# Mutating a minibinder against an Alcanivorax S1-like domain-containing protein

The starting design is an 87-residue minibinder that lays its first strand alongside a strand of its target, an S1-like domain-containing protein from Alcanivorax. All structures here are computed, as is every judgment of whether binding rises, falls or holds; nothing is measured.

Target sequence: MIKSLTLFVLLLCTLNARAQDCQLAIHHSAIAASHRFQLEVSCTGTYNTLTYLLRASRSRHGTTLINSESGKLHIQGDSKKTGDVEIDLLPGDEVLVEARILQACEVLGDTSLRYTHESSPAKTEEDVQ

Starting binder: DDEEIEEEVQEIFEENFDPDKISIQYAADEVIANITFFVEDKEEKREIKKRMVELVKKYNGSRLRIDIYIYEGDDYLKFKFIIVFKN

Co-folded model of the target and the binder:
């Protein structure tokens, strides 16, 4: 009974991994206060009618700004860079960047990235001592 | 919440049209949406414009102000929506 439960849990984990037919990576770059996020998608096989979604959500002092892009994507067993979302960040801002790839409402892959823009280096008297 | 509003706007355009790109910025009481179609056929462009005007009529009201801007070239049609929520 215990061995069966362990196998069942392991099988569920592998099923979840196999449900994602695409691998997603969010690339982050910055020039001054302008931060750019771009999606890289790699799928096993050929897909003619994919939709990508790339969303950046900035939180600043309890207020939210959302900047997102979605569009069509065609993949033939390789990777593609698609989508471009830019958002201005100040020190202390938090941003959540989310990406999804779908085929007819079915999610084939997703990923996210949390980023807190440049926390000040420790500047307290304790750091000097 | 604000993420739910952005998702609903995106879904409305995807469900009613077949856009090639959707770009949305949402902050405070304002949504700016850019909807792009890669299309060359003039009859198809005309149909998309007609249906887009119908969509605006469906959602425009006393609680919403919707401004629409249309940009067109040989191989594209783009709509910019500025949606302002009152109060």
């Amino acid at each position: 009974m215990i061995k069966s439960l362990t196998l069942f849990v392991l099988l569920l984990c592998t099923l979840n991994a196999r449900a994602q037919d695409c691998q997603l990576a969010i690339h982050h770059s910055a020039i001054a206060a302008s931060h750019r996020f771009q999606l890289e998608v790699s799928c096993t096989g050929t897909y003619n009618t994919l939709t990508y979604l790339l969303r950046a959500s900035r939180s600043r002092h309890g207020t939210t700004l959302i900047n997102s892009e979605s569009g069509k994507l065609h993949i033939q067993g390789d990777s593609k860079k698609t989508g471009d979302v830019e958002i201005d960040l100040l020190p202390g801002d938090e941003v959540l960047v989310e990406a999804r790839i779908l085929q007819a409402c079915e999610v084939l892959g997703d990923t996210s990235l949390r980023y807190t823009h440049e926390s000040s280096p420790a500047k307290t008297e304790e750091d000097v001592q | 919440d604000d993420e739910e509003i952005e998702e609903e706007v995106q879904e409305i355009f995807e469900e009613n049209f077949d856009p090639d790109k959707i770009s949305i910025q949402y902050a405070a009481d304002e949504v700016i949406a850019n909807i792009t179609f890669f299309v060359e056929d003039k009859e198809e462009k005309r149909e998309i414009k007609k249906r887009m005007v119908e969509l605006v009529k469906k959602y425009n009201g006393s609680r919403l102000r919707i401004d629409i801007y249309i940009y067109e070239g040989d191989d594209y049609l783009k709509f910019k929506f500025i949606i302002v929520f009152k109060n």

The binder's Asp20, Ile22, Ile24 and Tyr26 form backbone hydrogen bonds with the target's Lys72, Ser70, Ser68 and Ile66, respectively. From the binder's first helix, Glu6 and Glu7 make salt bridges to the target's Arg55, while Asp18 and Asp20 do the same with the target's Lys72. Each trial mutates the current lead, the best binder so far, and is compared with it.

## Trial 1: glutamate 3 to lysine and isoleucine 24 to asparagine

Glu3, in the first helix, sits near a like charge, the target's Glu98, and Ile24 pairs with the target's Ser68. Predicted affinity after the two mutations stands below that of the starting design.

Lys3 finds no steady partner. Asn24 keeps the backbone bond, but Glu6 loses the target's Ser68 and Glu7 loses its salt bridge. Asparagine generally suits strands poorly, though either mutation could be responsible.

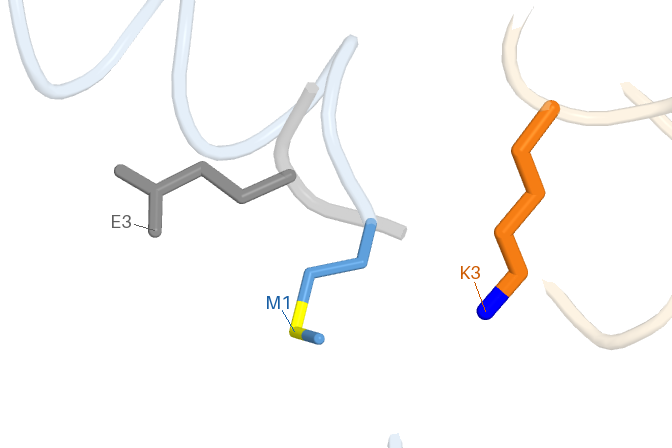
Glutamate 3 to lysine near the target's Met1, with the old binder laid onto the new pose; the old side chain is gray, the new one orange and target residues blue. These views use one predicted model apiece and draw its polar contacts as dashes; the description keeps to bonds found in a majority of the models.

## Trial 2: isoleucine 24 to leucine

Ile24 meets the target's Ser68 through its backbone. Carrying leucine there, the binder is expected to attach about as firmly, so the starting design stays the current lead.

Leu24 preserves that bond, although a few helix contacts lapse. One hydrophobic side chain can apparently stand in for another of the same size.

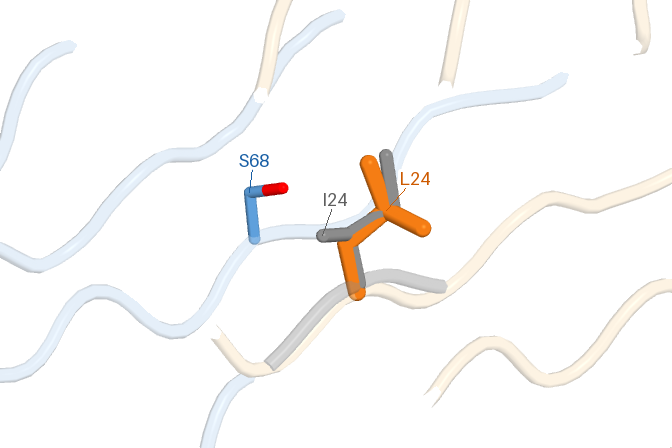
Isoleucine 24 to leucine, with the target's Ser68.

## Trial 3: tyrosine 26 to valine

Tyr26, further along the strand, bonds to the backbone of the target's Ile66. With valine, the interface is predicted to become stronger, and this variant becomes the current lead.

The backbone bond remains. The binder's Asp2 now rests against the target's Ile66, while Ala27 leaves the target's Leu65. Compact and branched close to the backbone, valine favors strands and may let the helix settle nearer the target.

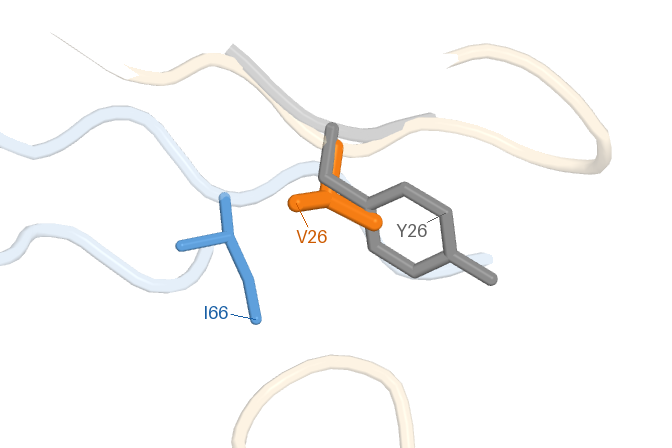
Tyrosine 26 to valine, with the target's Ile66.

## Trial 4: valine 26 to arginine

Val26 holds the backbone pairing with the target's Ile66. Arginine undermines the modelled interaction, and valine stays.

Arg26 still pairs, but the helix loosens: Asp2 loses the target's Ile66, Glu3 its packing on the target's Arg55, and Glu6 its hydrogen bond to the target's Ser68. Since tyrosine also does less well than valine, a large side chain here may crowd the helix.

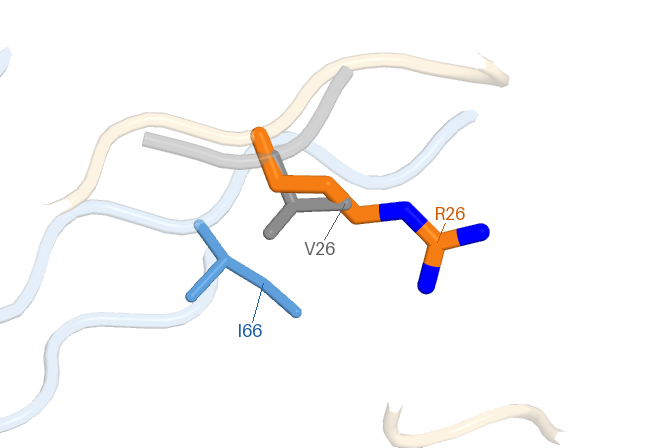
Valine 26 to arginine, with the target's Ile66.

## Trial 5: glutamate 7 to serine

Glu7 reaches from the helix to form a salt bridge with the target's Arg55. With serine, predicted binding stays about where it is, and the mutation is not kept.

Ser7 only grazes the arginine, and Ala27 regains the target's Leu65. The bridge seems dispensable, perhaps because Glu6 also engages Arg55 and water weakens exposed charge pairs.

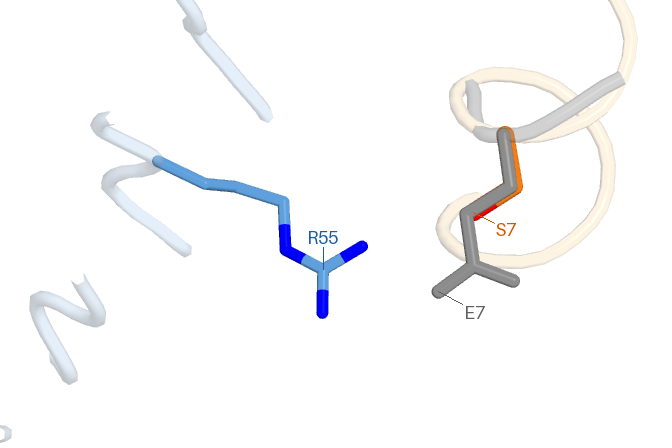
Glutamate 7 to serine, with the target's Arg55.

## Trial 6: serine 23 to arginine

Ser23, midway along the strand, makes only glancing contact with the target's Ser68 and Glu69. With arginine in place, the binder is predicted to bind better, and it becomes the current lead.

Arg23 lies against the target's Glu69, forms a salt bridge with it and hydrogen-bonds to the backbone of the target's Asp84. The binder's Gln25 also gains a hydrogen bond to the target's Asn67. Arginine's reach and positive charge probably exploit an acidic patch that serine leaves unused.

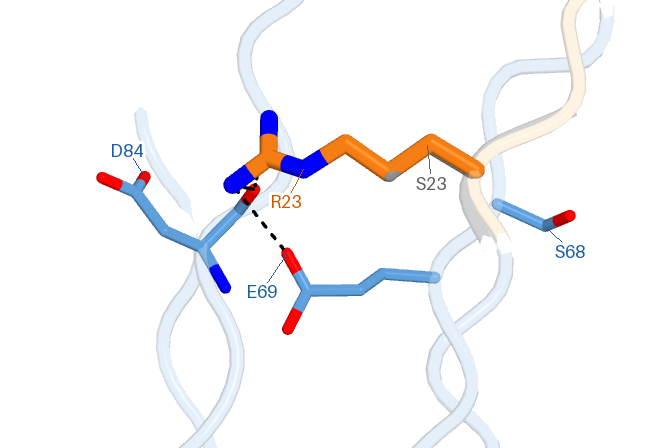
Serine 23 to arginine, with the target's Ser68, Glu69 and Asp84.

## Trial 7: isoleucine 22 to tyrosine

Ile22 pairs through its backbone with the target's Ser70. Predicted affinity with tyrosine falls far below that of the current lead, so isoleucine stays.

The variant cannot be placed on the target with confidence, leaving no contacts to interpret. The aromatic ring may be too bulky for the space isoleucine fills.

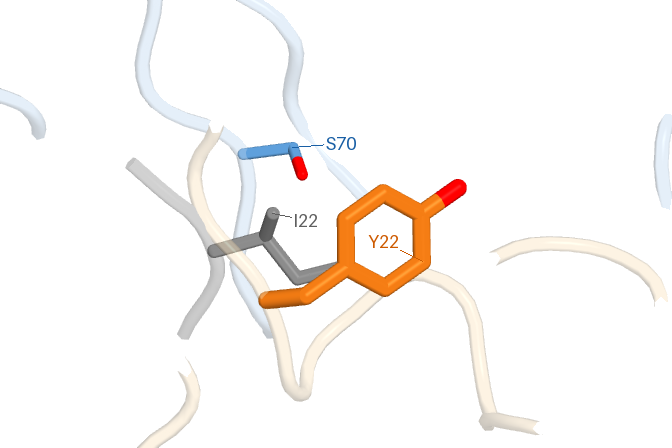
Isoleucine 22 to tyrosine, with the variant laid onto the earlier design's pose beside the target's Ser70.

## Trial 8: proline 19 to asparagine

Pro19, in the loop before the strand, just brushes the target's Lys72. Carrying asparagine, the binder is expected to attach less firmly, and the mutation is dropped.

Asn19 makes the same faint contact. Elsewhere, Gln25 loses the target's Leu65 while Ala27 and Gln10 gain contacts, which does not explain the decline. Proline's rigidity may help position the strand.

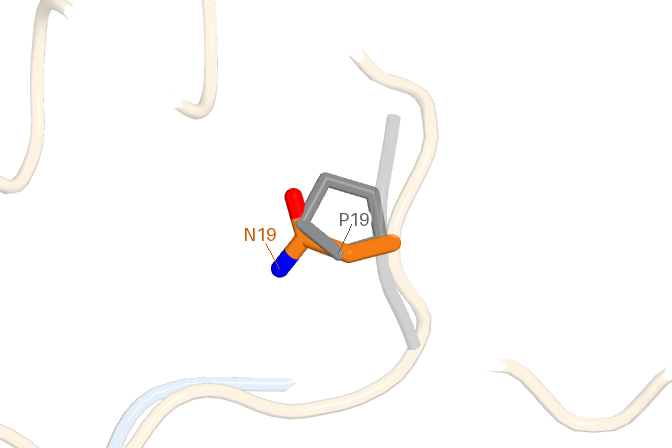
Proline 19 to asparagine, with no target residue close enough to draw.

## Trial 9: glutamate 3 to glutamine and isoleucine 24 to glutamine

In the current lead, Glu3 packs against the target's Arg55 and Ile66, near its Glu98, and Ile24 pairs with the target's Ser68. Under these mutations, the modelled interface becomes much weaker, and neither is kept.

The binder adopts a different pose, where neither glutamine has a steady target contact. Position 24 may need a hydrophobic side chain, but both of its polar replacements come with a mutation at position 3, so the cause remains open.

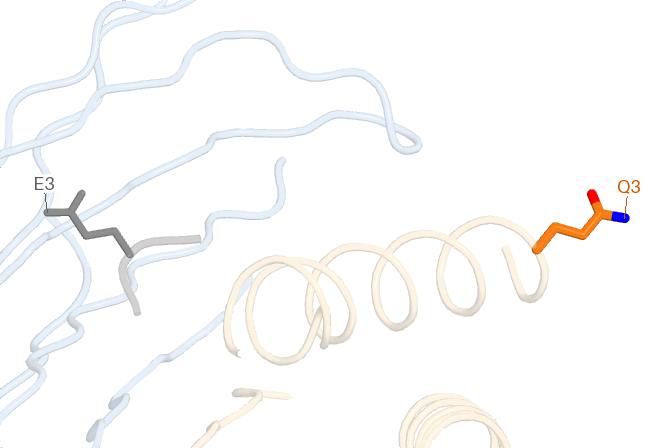
Glutamate 3 to glutamine, with the old binder laid onto the new pose and no target residue close enough to draw.

## Trial 10: glutamate 6 to histidine and lysine 21 to leucine

Glu6 packs against the target's Arg55, Ile66 and Ser68, with a salt bridge to the first and a hydrogen bond to the last. Lys21, on the strand, lies against the target's Glu69. Together the mutations reinforce the predicted interaction, and both enter the current lead.

His6 keeps the packing and hydrogen-bonds to both Arg55 and Ser68, while Leu21 still covers Glu69. The binder's Gln10 gains a hydrogen bond to the target's Ser70, and Asp2 shifts from the target's Ile66 to its Thr64. Histidine's flat, polar ring may suit this mixed surface, but the two mutations' contributions cannot be separated.

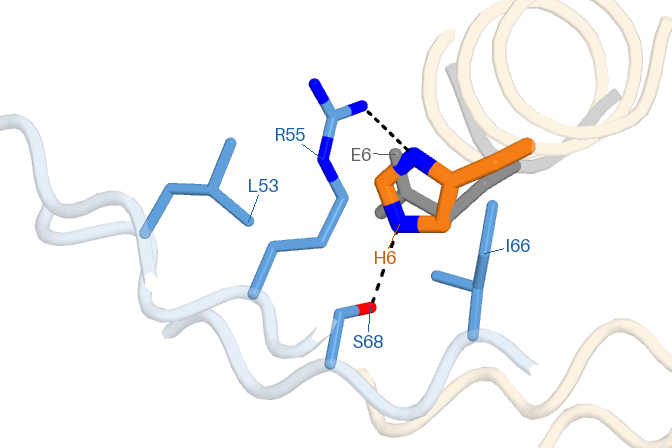
Glutamate 6 to histidine, with the target's Leu53, Arg55, Ile66 and Ser68.

## Trial 11: histidine 6 to phenylalanine and valine 26 to threonine

His6 hydrogen-bonds to the target's Arg55 and Ser68, and Val26 pairs with the target's Ile66. With both replaced, predicted binding drops sharply, and the current lead is unchanged.

Phe6 packs on the same residues, but its ring cannot supply those hydrogen bonds. Thr26 retains the backbone pairing while putting a hydroxyl where valine has a methyl, and Gln25 loses the target's Asn67. Either the lost bonds or the added polarity could be costly.

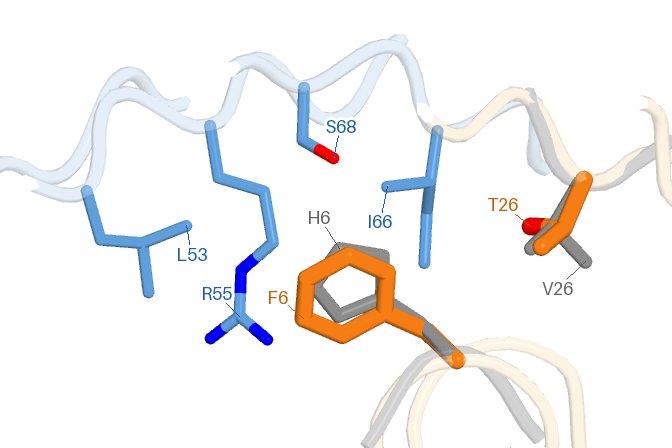
Histidine 6 to phenylalanine and valine 26 to threonine, with the target's Leu53, Arg55, Ile66 and Ser68.

## Trial 12: serine 62 to aspartate

The binder's Ser62 sits in a loop with no steady target contact. With aspartate in place, the binder is expected to bind about equally well, and serine is retained.

Asp62 also stays clear of the target, which probably explains the tolerance. A salt bridge appears between Glu7 and the target's Arg100, without evident benefit.

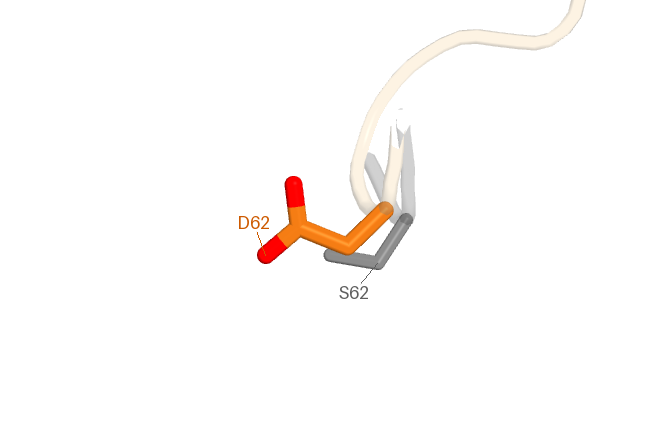
Serine 62 to aspartate, with no target residue close enough to draw.

## Trial 13: isoleucine 22 to leucine and valine 31 to isoleucine

Ile22 pairs with the target's Ser70, whereas Val31, on the second strand, has no lasting contact with the target. Predicted affinity after these mutations stands roughly level with that of the current lead, and neither is adopted.

Leu22 keeps the pairing, Ile31 stays off the interface, and Asp18 adds a backbone hydrogen bond to the target's Lys72. Both substitutions are conservative and probably preserve the packing.

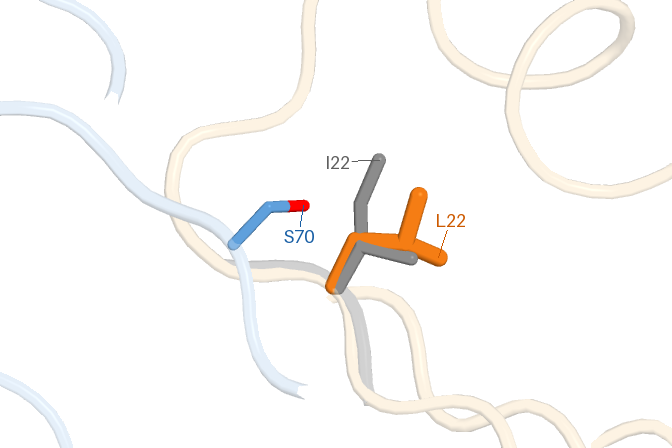
Isoleucine 22 to leucine, with the target's Ser70.

## Trial 14: isoleucine 22 to leucine and alanine 27 to glutamate

Ile22 bonds to the backbone of the target's Ser70, and Ala27, at the strand's far end, skims the target's Thr64 and Leu65. Carrying both mutations, the binder is predicted to attach with similar firmness, so the current lead stands.

Leu22 again holds the pairing, and Glu27 packs against Leu65. Leucine appears to be an adequate substitute at position 22.

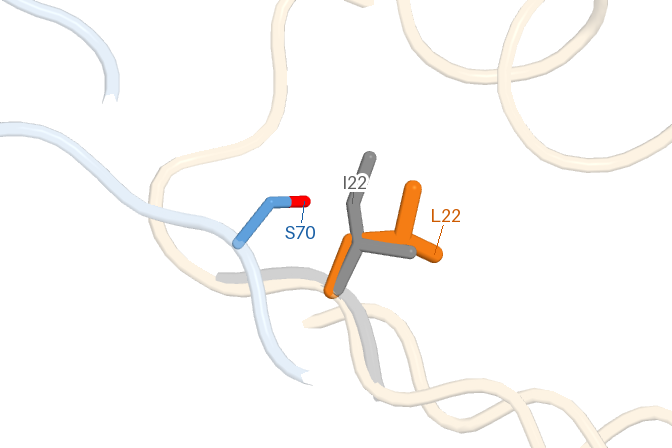
Isoleucine 22 to leucine, shown with the target's Ser70.

## Trial 15: aspartate 2 to phenylalanine and glutamine 25 to serine

Asp2, at the start of the helix, rests on the target's Thr64. Gln25 packs against the target's Leu65 and Asn67 and hydrogen-bonds to the latter. Under these mutations, the modelled interface is about as strong as before, and neither is carried forward.

Phe2 covers the target's Ile66 as well as Thr64, while Ser25 keeps the hydrogen bond but loses the packing. A gain and a loss may cancel, or both may matter little.

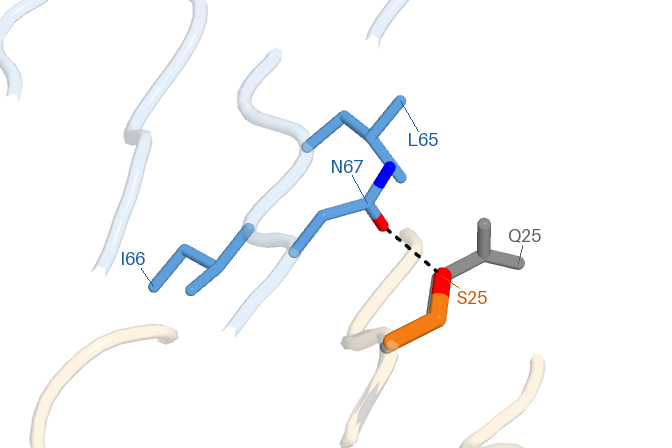
Glutamine 25 to serine, with the target's Leu65, Ile66 and Asn67.

## Trial 16: alanine 28 to proline

Ala28, in the loop after the strand, has no steady target contact. Proline leaves the predicted interaction essentially undisturbed and is not adopted.

Pro28 lightly touches the target's Thr63 and Thr64, and Val26 now packs against the target's Ile66. Proline lacks a backbone hydrogen to donate, but beyond the paired strand that probably costs little.

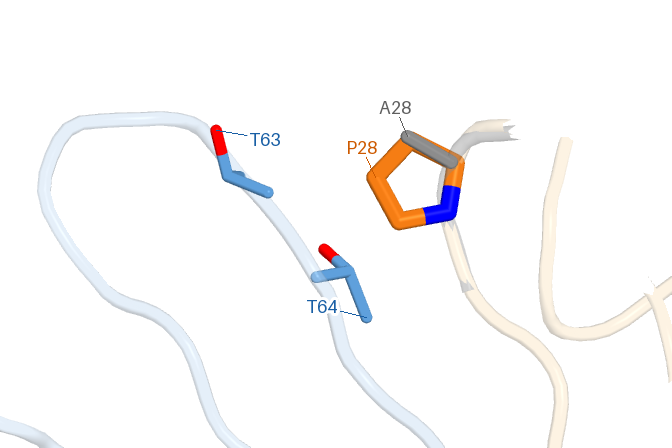
Alanine 28 to proline, with the target's Thr63 and Thr64.

## Trial 17: isoleucine 22 to serine

Ile22 supplies the backbone pairing with the target's Ser70. With serine, predicted binding goes down steeply, and isoleucine stays.

The pose changes, and Ser22 has no steady hold on the target. Since leucine is tolerated and tyrosine is not, this position seems to need a medium-sized hydrophobic side chain, perhaps to support the strand in its pairing shape.

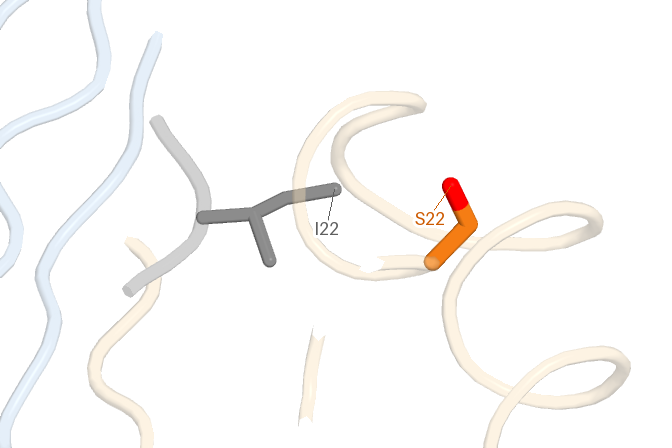
Isoleucine 22 to serine, with the old binder laid onto the new pose and no target residue close enough to draw.

## Trial 18: alanine 27 to glutamate

Ala27 makes only light contact with the target's Thr64 and Leu65. With glutamate alone in place, the binder is expected to bind about the same, and alanine is retained.

Glu27 packs against Leu65, as in trial 14. A charged side chain probably gains little from resting on a hydrophobic one at the interface's edge.

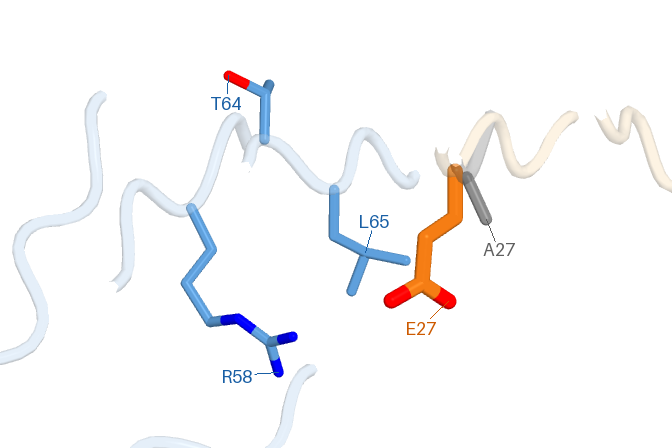
Alanine 27 to glutamate, with the target's Arg58, Thr64 and Leu65.

## The final design

The best design emerges from trial 10 and carries tyrosine 26 to valine, serine 23 to arginine, glutamate 6 to histidine and lysine 21 to leucine. It is predicted to bind far better than the starting design, with a confidently modelled interface.

Final binder: DDEEIHEEVQEIFEENFDPDLIRIQVAADEVIANITFFVEDKEEKREIKKRMVELVKKYNGSRLRIDIYIYEGDDYLKFKFIIVFKN

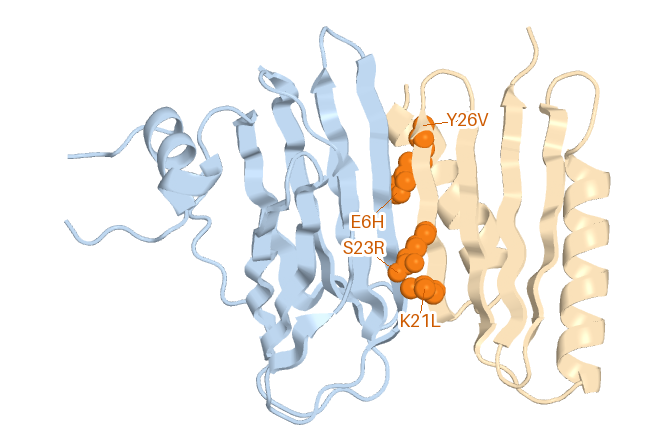
The final complex, with the target pale blue, the binder pale orange and side chains that differ from the start as orange spheres.

## What this target wants from a binder

The predictions favor a strand whose positions 22, 24 and 26 pair with the target's Ser70, Ser68 and Ile66. Although these bonds use the backbone, the side chains matter: isoleucine or leucine serves at 22 and 24, and valine does best of those tried at 26.

On the strand's other face, they favor arginine at 23, opposite the target's Glu69. They also favor histidine at helix position 6, bonding to the target's Arg55 and Ser68, together with leucine at 21. Proline is preferred at 19, and the binder's Asp18 and Asp20 keep their salt bridges to the target's Lys72, though neither is tested. Positions 7, 27, 28 and 62 tolerate the substitutions tried.

The predictions argue against tyrosine or serine at 22 and large side chains at 26. Polar residues at 24, changes at 3, phenylalanine at 6 and threonine at 26 call for caution, although each fares poorly only alongside another mutation.